Biochemist: The target is a DUF1474 family protein: MANLRDLKKEIDYRLEELVFDCDMTIYFRPDKEKEIFAIMQEGVELRNELYHKANNPVEPNNASLVRKYYAAFHQEMVDAYGKLFEKLSALHD

The starting minibinder has 92 residues: DRKKQKELLELFLKFRRAARKFIAAVFHNPGAIPAALAELREVVEEVKREFGGDPELAALLDRLEASAGNIEEFEKQKKKVIRALLRRVLAQ

Modelled complex:
Amino acid sequence: MANLRDLKKEIDYRLEELVFDCDMTIYFRPDKEKEIFAIMQEGVELRNELYHKANNPVEPNNASLVRKYYAAFHQEMVDAYGKLFEKLSALHD
Amino acid sequence: DRKKQKELLELFLKFRRAARKFIAAVFHNPGAIPAALAELREVVEEVKREFGGDPELAALLDRLEASAGNIEEFEKQKKKVIRALLRRVLAQ
Repeated sequence: MANLRDLKKEIDYRLEELVFDCDMTIYFRPDKEKEIFAIMQEGVELRNELYHKANNPVEPNNASLVRKYYAAFHQEMVDAYGKLFEKLSALHD
Repeated sequence: DRKKQKELLELFLKFRRAARKFIAAVFHNPGAIPAALAELREVVEEVKREFGGDPELAALLDRLEASAGNIEEFEKQKKKVIRALLRRVLAQ
């Protein structure tokens, strides 16, 4: 795994993207503000979970398992944020 | 900690609403600009009080208010404030 600090920067970058998309969606759908706020809160909770997972790999004394853990981390992060973006997109309709 | 993050997210949302209302007034309702700017200044003061002792955030907020006469610059400064404020909420 390359750089934990860079991984955390990417986790936060994707949250920032979600937050900006939420802001744009509220502009066009102010009637959905509560639902959009809930999505932002889910995003903050996801960010906190990803930070915890990044800091606490399973089986930390097994180098092979640690390598597999971080090798899969980026796709898991992308998939988790993707579900939140899908929830937000559904509110446009 | 989670409860505090939710409270600070609500303040963050309040800031975004005030900034959005100001921008909307500039583009679509010039008669509302003074009221929208006053509301924005009130929320900025609320943010400064909540994050007291943070001169970097205070300086960003001051630059935002100073840019109120140039909507393109205001949008640029708003993004900087949003990022800075979100990071402070997340640091809770």

Where do they meet?

Structural biologist: The complexes are modeled and the binding outcomes predicted from them, so nothing here is measured. Binder helices 1 and 4 lie against a helical target surface, where hydrophobic V19, F20, F37, M40 and V44 sit among acidic E16, D23 and E33. Each variant is compared with its parent, the best design so far.

Biochemist: Does K6->N increase binding, decrease it or leave it unchanged?

Structural biologist: Predicted binding is essentially unchanged. Neither lysine nor asparagine at this helix 1 position keeps a steady hold on the target, so there seems little to lose. The parent keeps K6.

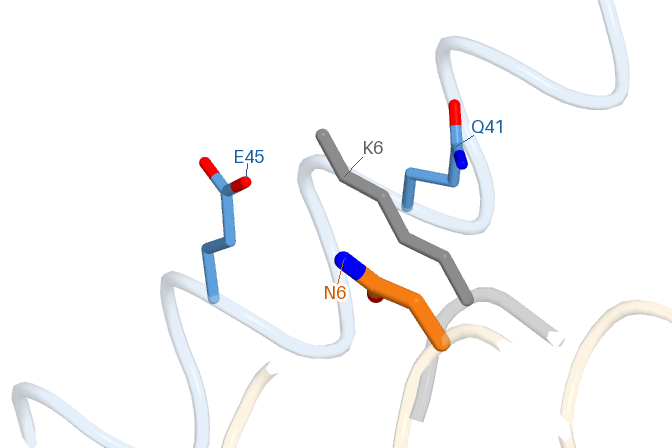
K6->N near target Q41 and E45, with the old side chain gray, the new one orange and target residues blue. Here and below, any dashes link polar atoms that lie close in one sampled model; only those that persist from model to model count as bonds in the text.

Biochemist: How does L9->E compare with the parent in affinity?

Structural biologist: It is predicted to fall short. Binder L9, on helix 1, rests against target V44, whereas the glutamate variant cannot be placed reliably. A charge probably suits this hydrophobic spot poorly, and L9 stays.

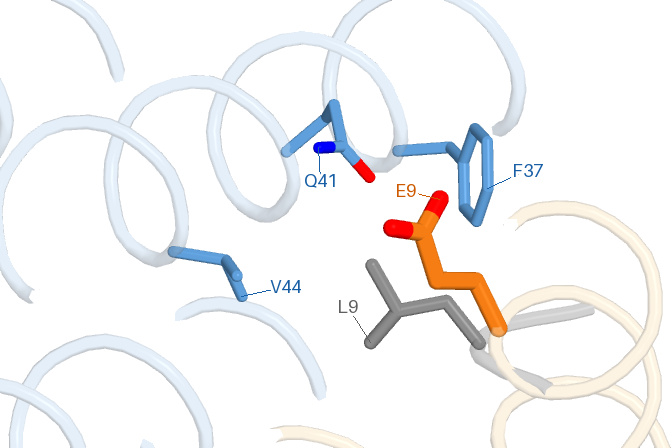
L9->E laid onto the parent's pose, with target F37, Q41 and V44.

Biochemist: What affinity change is expected for I82->V?

Structural biologist: None to speak of is expected. On helix 4, the shorter valine gives up isoleucine's contact with target F20, and binder R83 leaves that ring too. This packing appears dispensable, though the parent stays as it is.

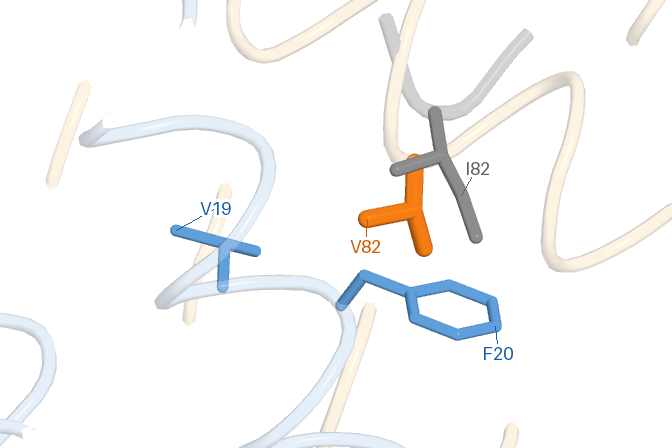
I82->V beside target V19 and F20.

Biochemist: Would F12->R raise or lower binding?

Structural biologist: Raise it greatly, by prediction. Binder F12, on helix 1, lies against target V19; arginine instead forms a salt bridge with target D23. Binder R16 trades its own bridge for a hydrogen bond to that aspartate's backbone and leaves target M40, while binder L9 shifts from target V44 to M40. Position 12 seems well placed to pair with the acid. This becomes the parent.

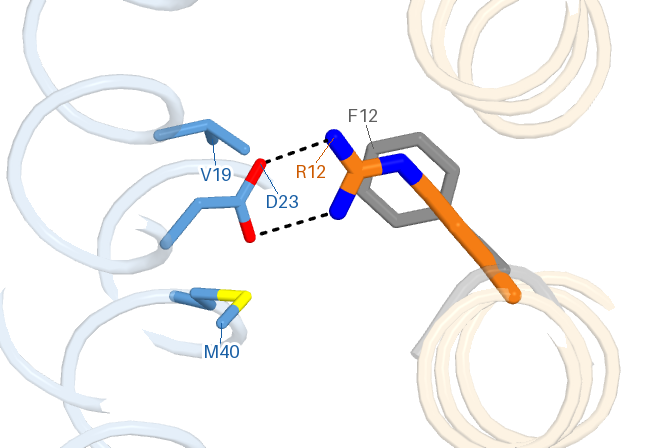
F12->R with target V19, D23 and M40.

Biochemist: Does R12->L make the binder stickier?

Structural biologist: No, far less sticky in the prediction. Leucine loses the bridge to target D23 and only grazes M40. Binder R16 and K78 take up bridges to that aspartate, and binder R20 leaves target Y27 for E33, yet these apparently cannot compensate. With both phenylalanine and leucine well behind, I infer that this position needs the charge pair. R12 stays.

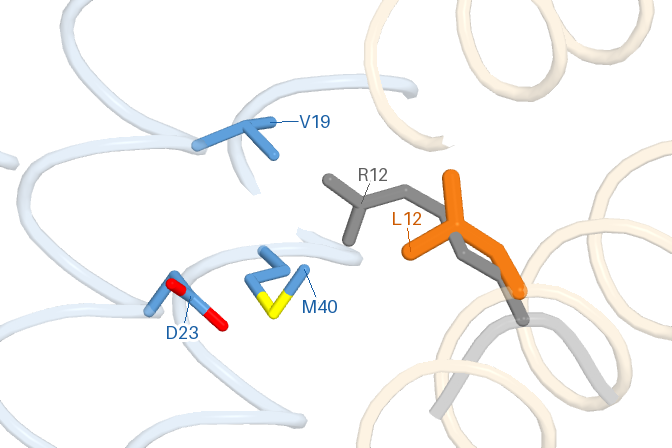
R12->L with target V19, D23 and M40.

Biochemist: How would you classify the effect of E10->D on binding?

Structural biologist: As a predicted decrease. Both acids touch target F37 from helix 1, so the contacts don't explain the loss. The parent keeps E10.

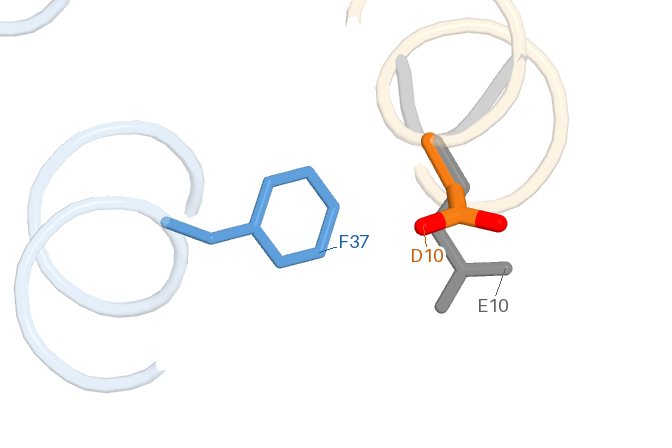
E10->D beside target F37.

Biochemist: How does I82->E measure up to the parent?

Structural biologist: Its computed affinity matches closely. Binder I82 now just brushes target D23, and glutamate puts a like charge nearby. Binder R16 also bridges to that aspartate in this variant, perhaps offsetting the repulsion. The mutation isn't kept.

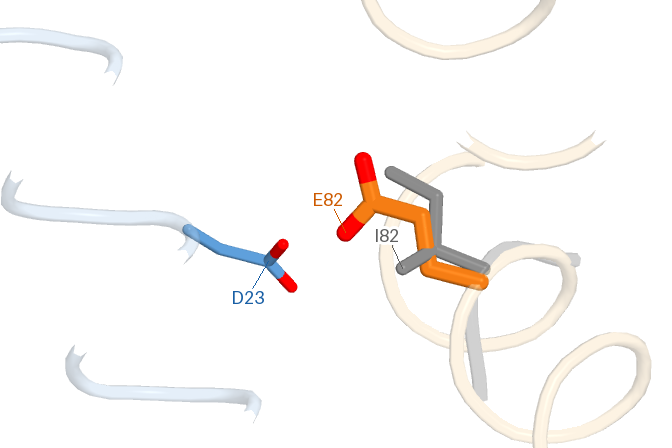
I82->E near target D23.

Biochemist: What should happen to affinity with L9->R?

Structural biologist: A large decrease is predicted. In this parent, L9 nestles among target F37, M40 and Q41; with arginine, no dependable arrangement of the complex emerges. Charges of both signs fare worse here, suggesting a need for hydrophobic packing. L9 remains.

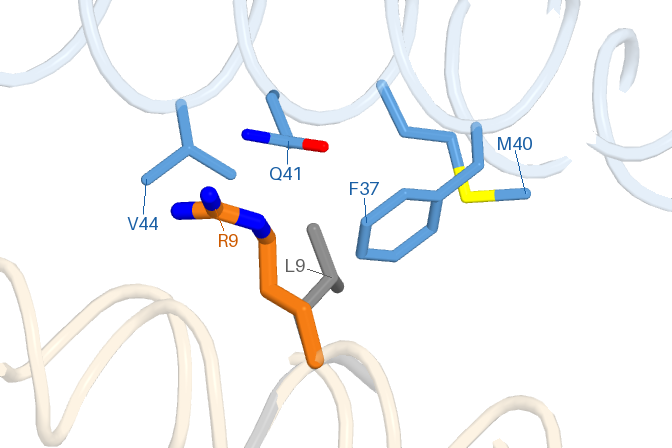
L9->R laid onto the parent's pose, with target F37, M40, Q41 and V44.

Biochemist: Relative to the parent, would Q5->S raise or lower binding?

Structural biologist: Lower it, the prediction says. Binder Q5, early in helix 1, hydrogen-bonds to target N48. Serine, presumably too short to reach, makes no lasting contact, and the bridge from binder R87 to target E16 also disappears. Q5 is retained.

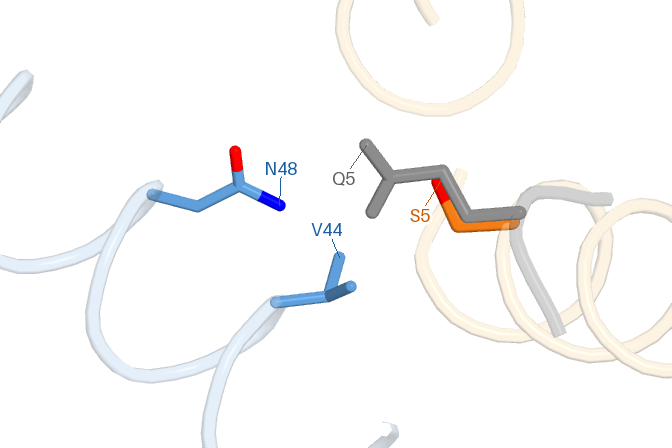
Q5->S near target V44 and N48.

Biochemist: Is the binder stickier with R87->E?

Structural biologist: No, it is modeled as less sticky. Binder R87, on helix 4, pairs with target E16. Glutamate cannot form that salt bridge and finds no other steady partner, which plausibly accounts for the drop. R87 stays.

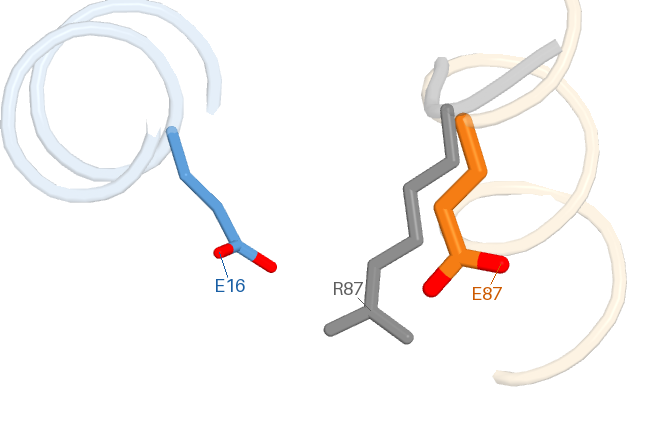
R87->E near target E16.

Biochemist: Is binding increased, decreased or unchanged with L90->E?

Structural biologist: Sharply decreased, as computed. Near the end of helix 4, binder L90 sits against target L15, V44 and R47. Glutamate still touches target L15 and even forms a salt bridge with R47, but it loses V44 and approaches acidic D12. Binder Q5 also loses its hydrogen bond. Repulsion and poorer packing probably outweigh the new bridge and the contacts gained elsewhere, so L90 stays.

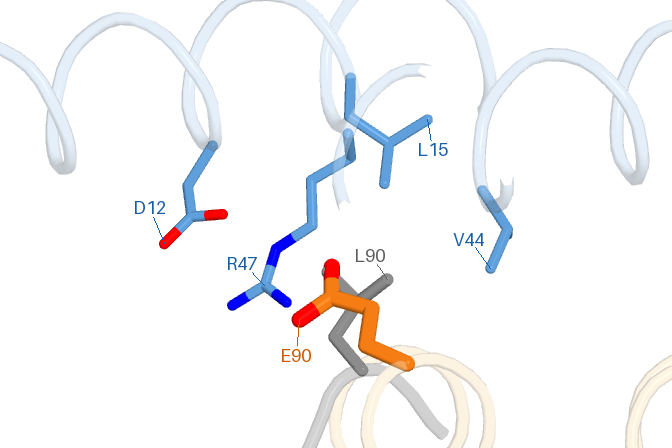
L90->E among target D12, L15, V44 and R47.

Biochemist: How does the affinity of D1->M compare?

Structural biologist: It is predicted to outperform the parent. Binder D1, in the N-terminal loop, has no settled contact, while methionine lies across target Q41, V44 and E45, although binder K6 loses a contact with target Q41. The flexible, nonpolar side chain likely extends the packed surface, and removing an acid near target E45 may help. This is the new parent.

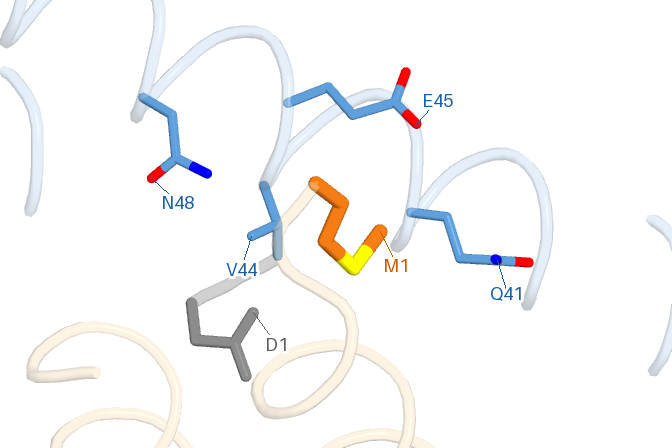
D1->M with target Q41, V44, E45 and N48, the old binder laid onto the new pose.

Biochemist: What is the expected affinity change for R16->L + R20->H?

Structural biologist: An increase is expected. Both sit on helix 1. Leucine keeps R16's packing against target D23 but drops its salt bridge and hydrogen bond. Binder R20 touches target Y27 and hydrogen-bonds to the backbone of I26 and Y27; histidine simply packs against both. Binder I23 also gains target Y27, and binder R83 gains target F20. Closer packing may repay the lost polar bonds, but this variant alone cannot divide the credit. Both mutations carry forward.

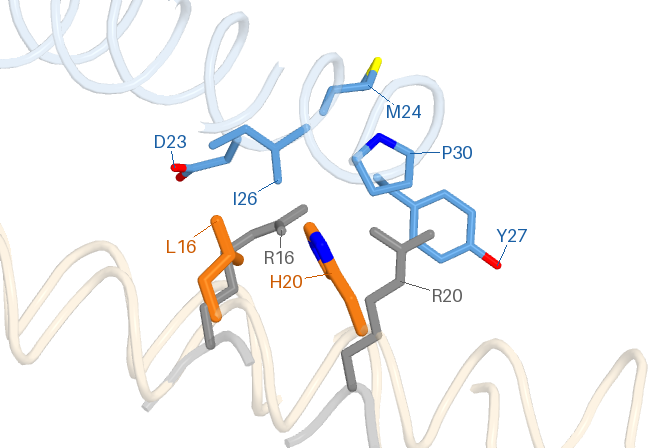
R16->L + R20->H with target D23, M24, I26, Y27 and P30.

Biochemist: Would E10->L move binding up or down?

Structural biologist: Neither appreciably, by prediction. Leucine leans on target F37 as glutamate does, so a greasier side chain seems to add little. E10 stays.

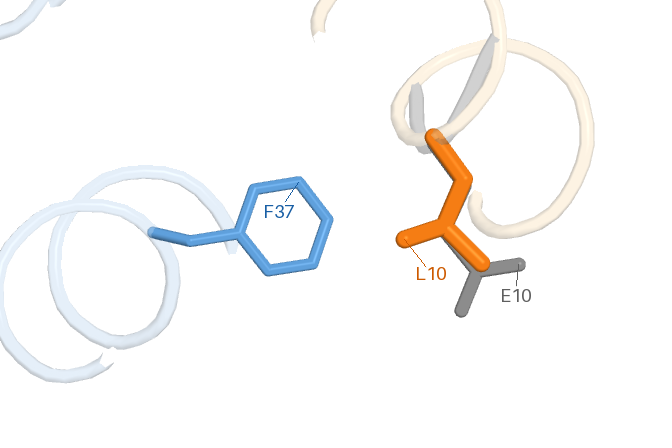
E10->L beside target F37.

Biochemist: Does L13->M make it stickier?

Structural biologist: No, about equally sticky in the model. Binder L13, on helix 1, contacts target E33 and F37, and methionine also reaches I26 and M40. The wider reach brings no evident benefit, perhaps because ordering a flexible side chain has a cost. L13 is kept.

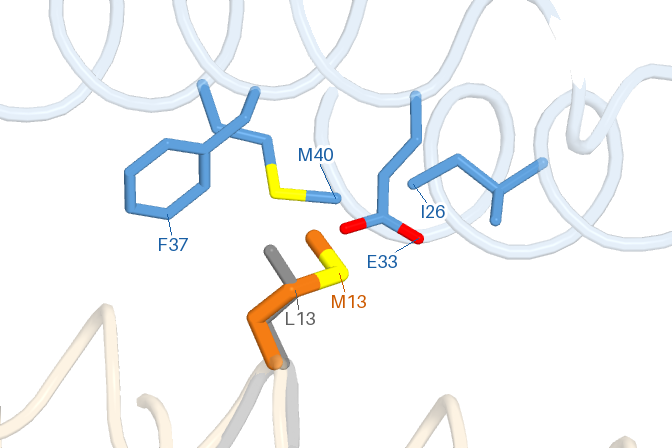
L13->M among target I26, E33, F37 and M40.

Biochemist: How would you classify E10->I + I23->H?

Structural biologist: Predicted binding is about unchanged. Isoleucine preserves the contact with target F37, and histidine, farther along helix 1, preserves the one with target Y27. Both positions may be tolerant, though opposing effects could cancel. Neither mutation is adopted.

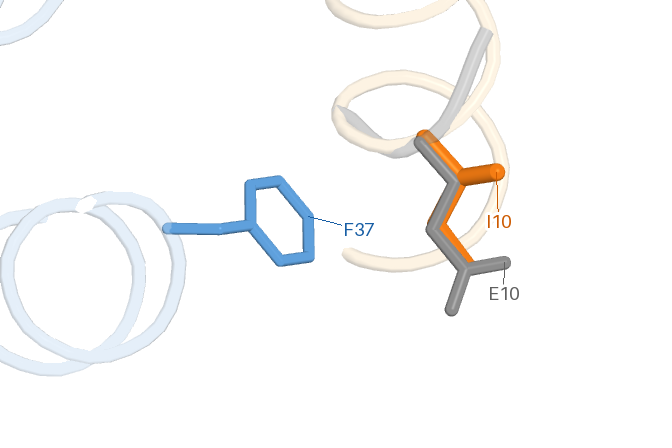
E10->I beside target F37.

Biochemist: How does H20->R compare with the parent?

Structural biologist: It matches closely in predicted affinity, so H20 stays. Histidine lies against target I26 and Y27; arginine keeps Y27 and hydrogen-bonds to the backbone of target D23, while binder I23 loses its contact with the tyrosine. Since restoring arginine costs little, R16->L probably supplies most of the earlier pair's gain.

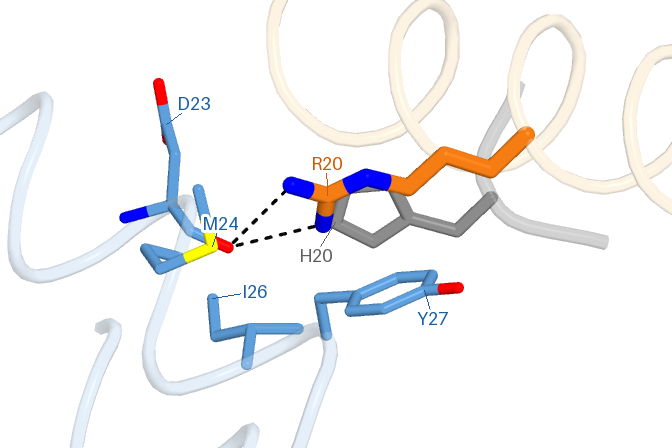
H20->R with target D23, M24, I26 and Y27.

Biochemist: Which design is best overall?

Structural biologist: The one carrying D1->M + F12->R + R16->L + R20->H: MRKKQKELLELRLKFLRAAHKFIAAVFHNPGAIPAALAELREVVEEVKREFGGDPELAALLDRLEASAGNIEEFEKQKKKVIRALLRRVLAQ

It is predicted to bind far better than the start, and its interface is modeled with confidence.

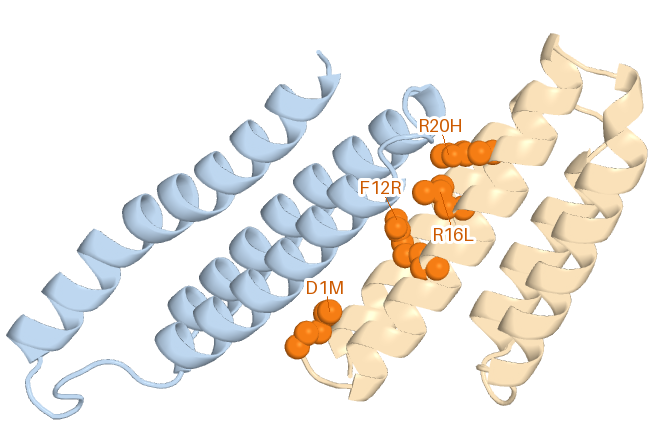
The whole final complex, with the target pale blue, the binder pale orange and side chains that differ from the start as orange spheres.

Biochemist: What does this target want from a binder?

Structural biologist: The predictions favor well-placed positive charges combined with hydrophobic anchors. The clearest preferences are arginine at binder position 12, facing target D23; leucine at 9, against target F37 and M40; and leucine at 90, against target L15, V44 and R47. They also favor arginine at 87 for target E16, glutamine at 5 to reach target N48, methionine at 1 to cover target V44, and probably leucine at 16. Binder positions 6, 13, 20 and 82 tolerate the alternatives tried.

They argue against charging binder position 9, putting an acid at 87 or 90, using a hydrophobic residue at 12, and shortening 5 to serine or 10 to aspartate. Extra contacts alone do not assure better predicted binding: even a new salt bridge appears a poor trade when it costs a hydrophobic anchor.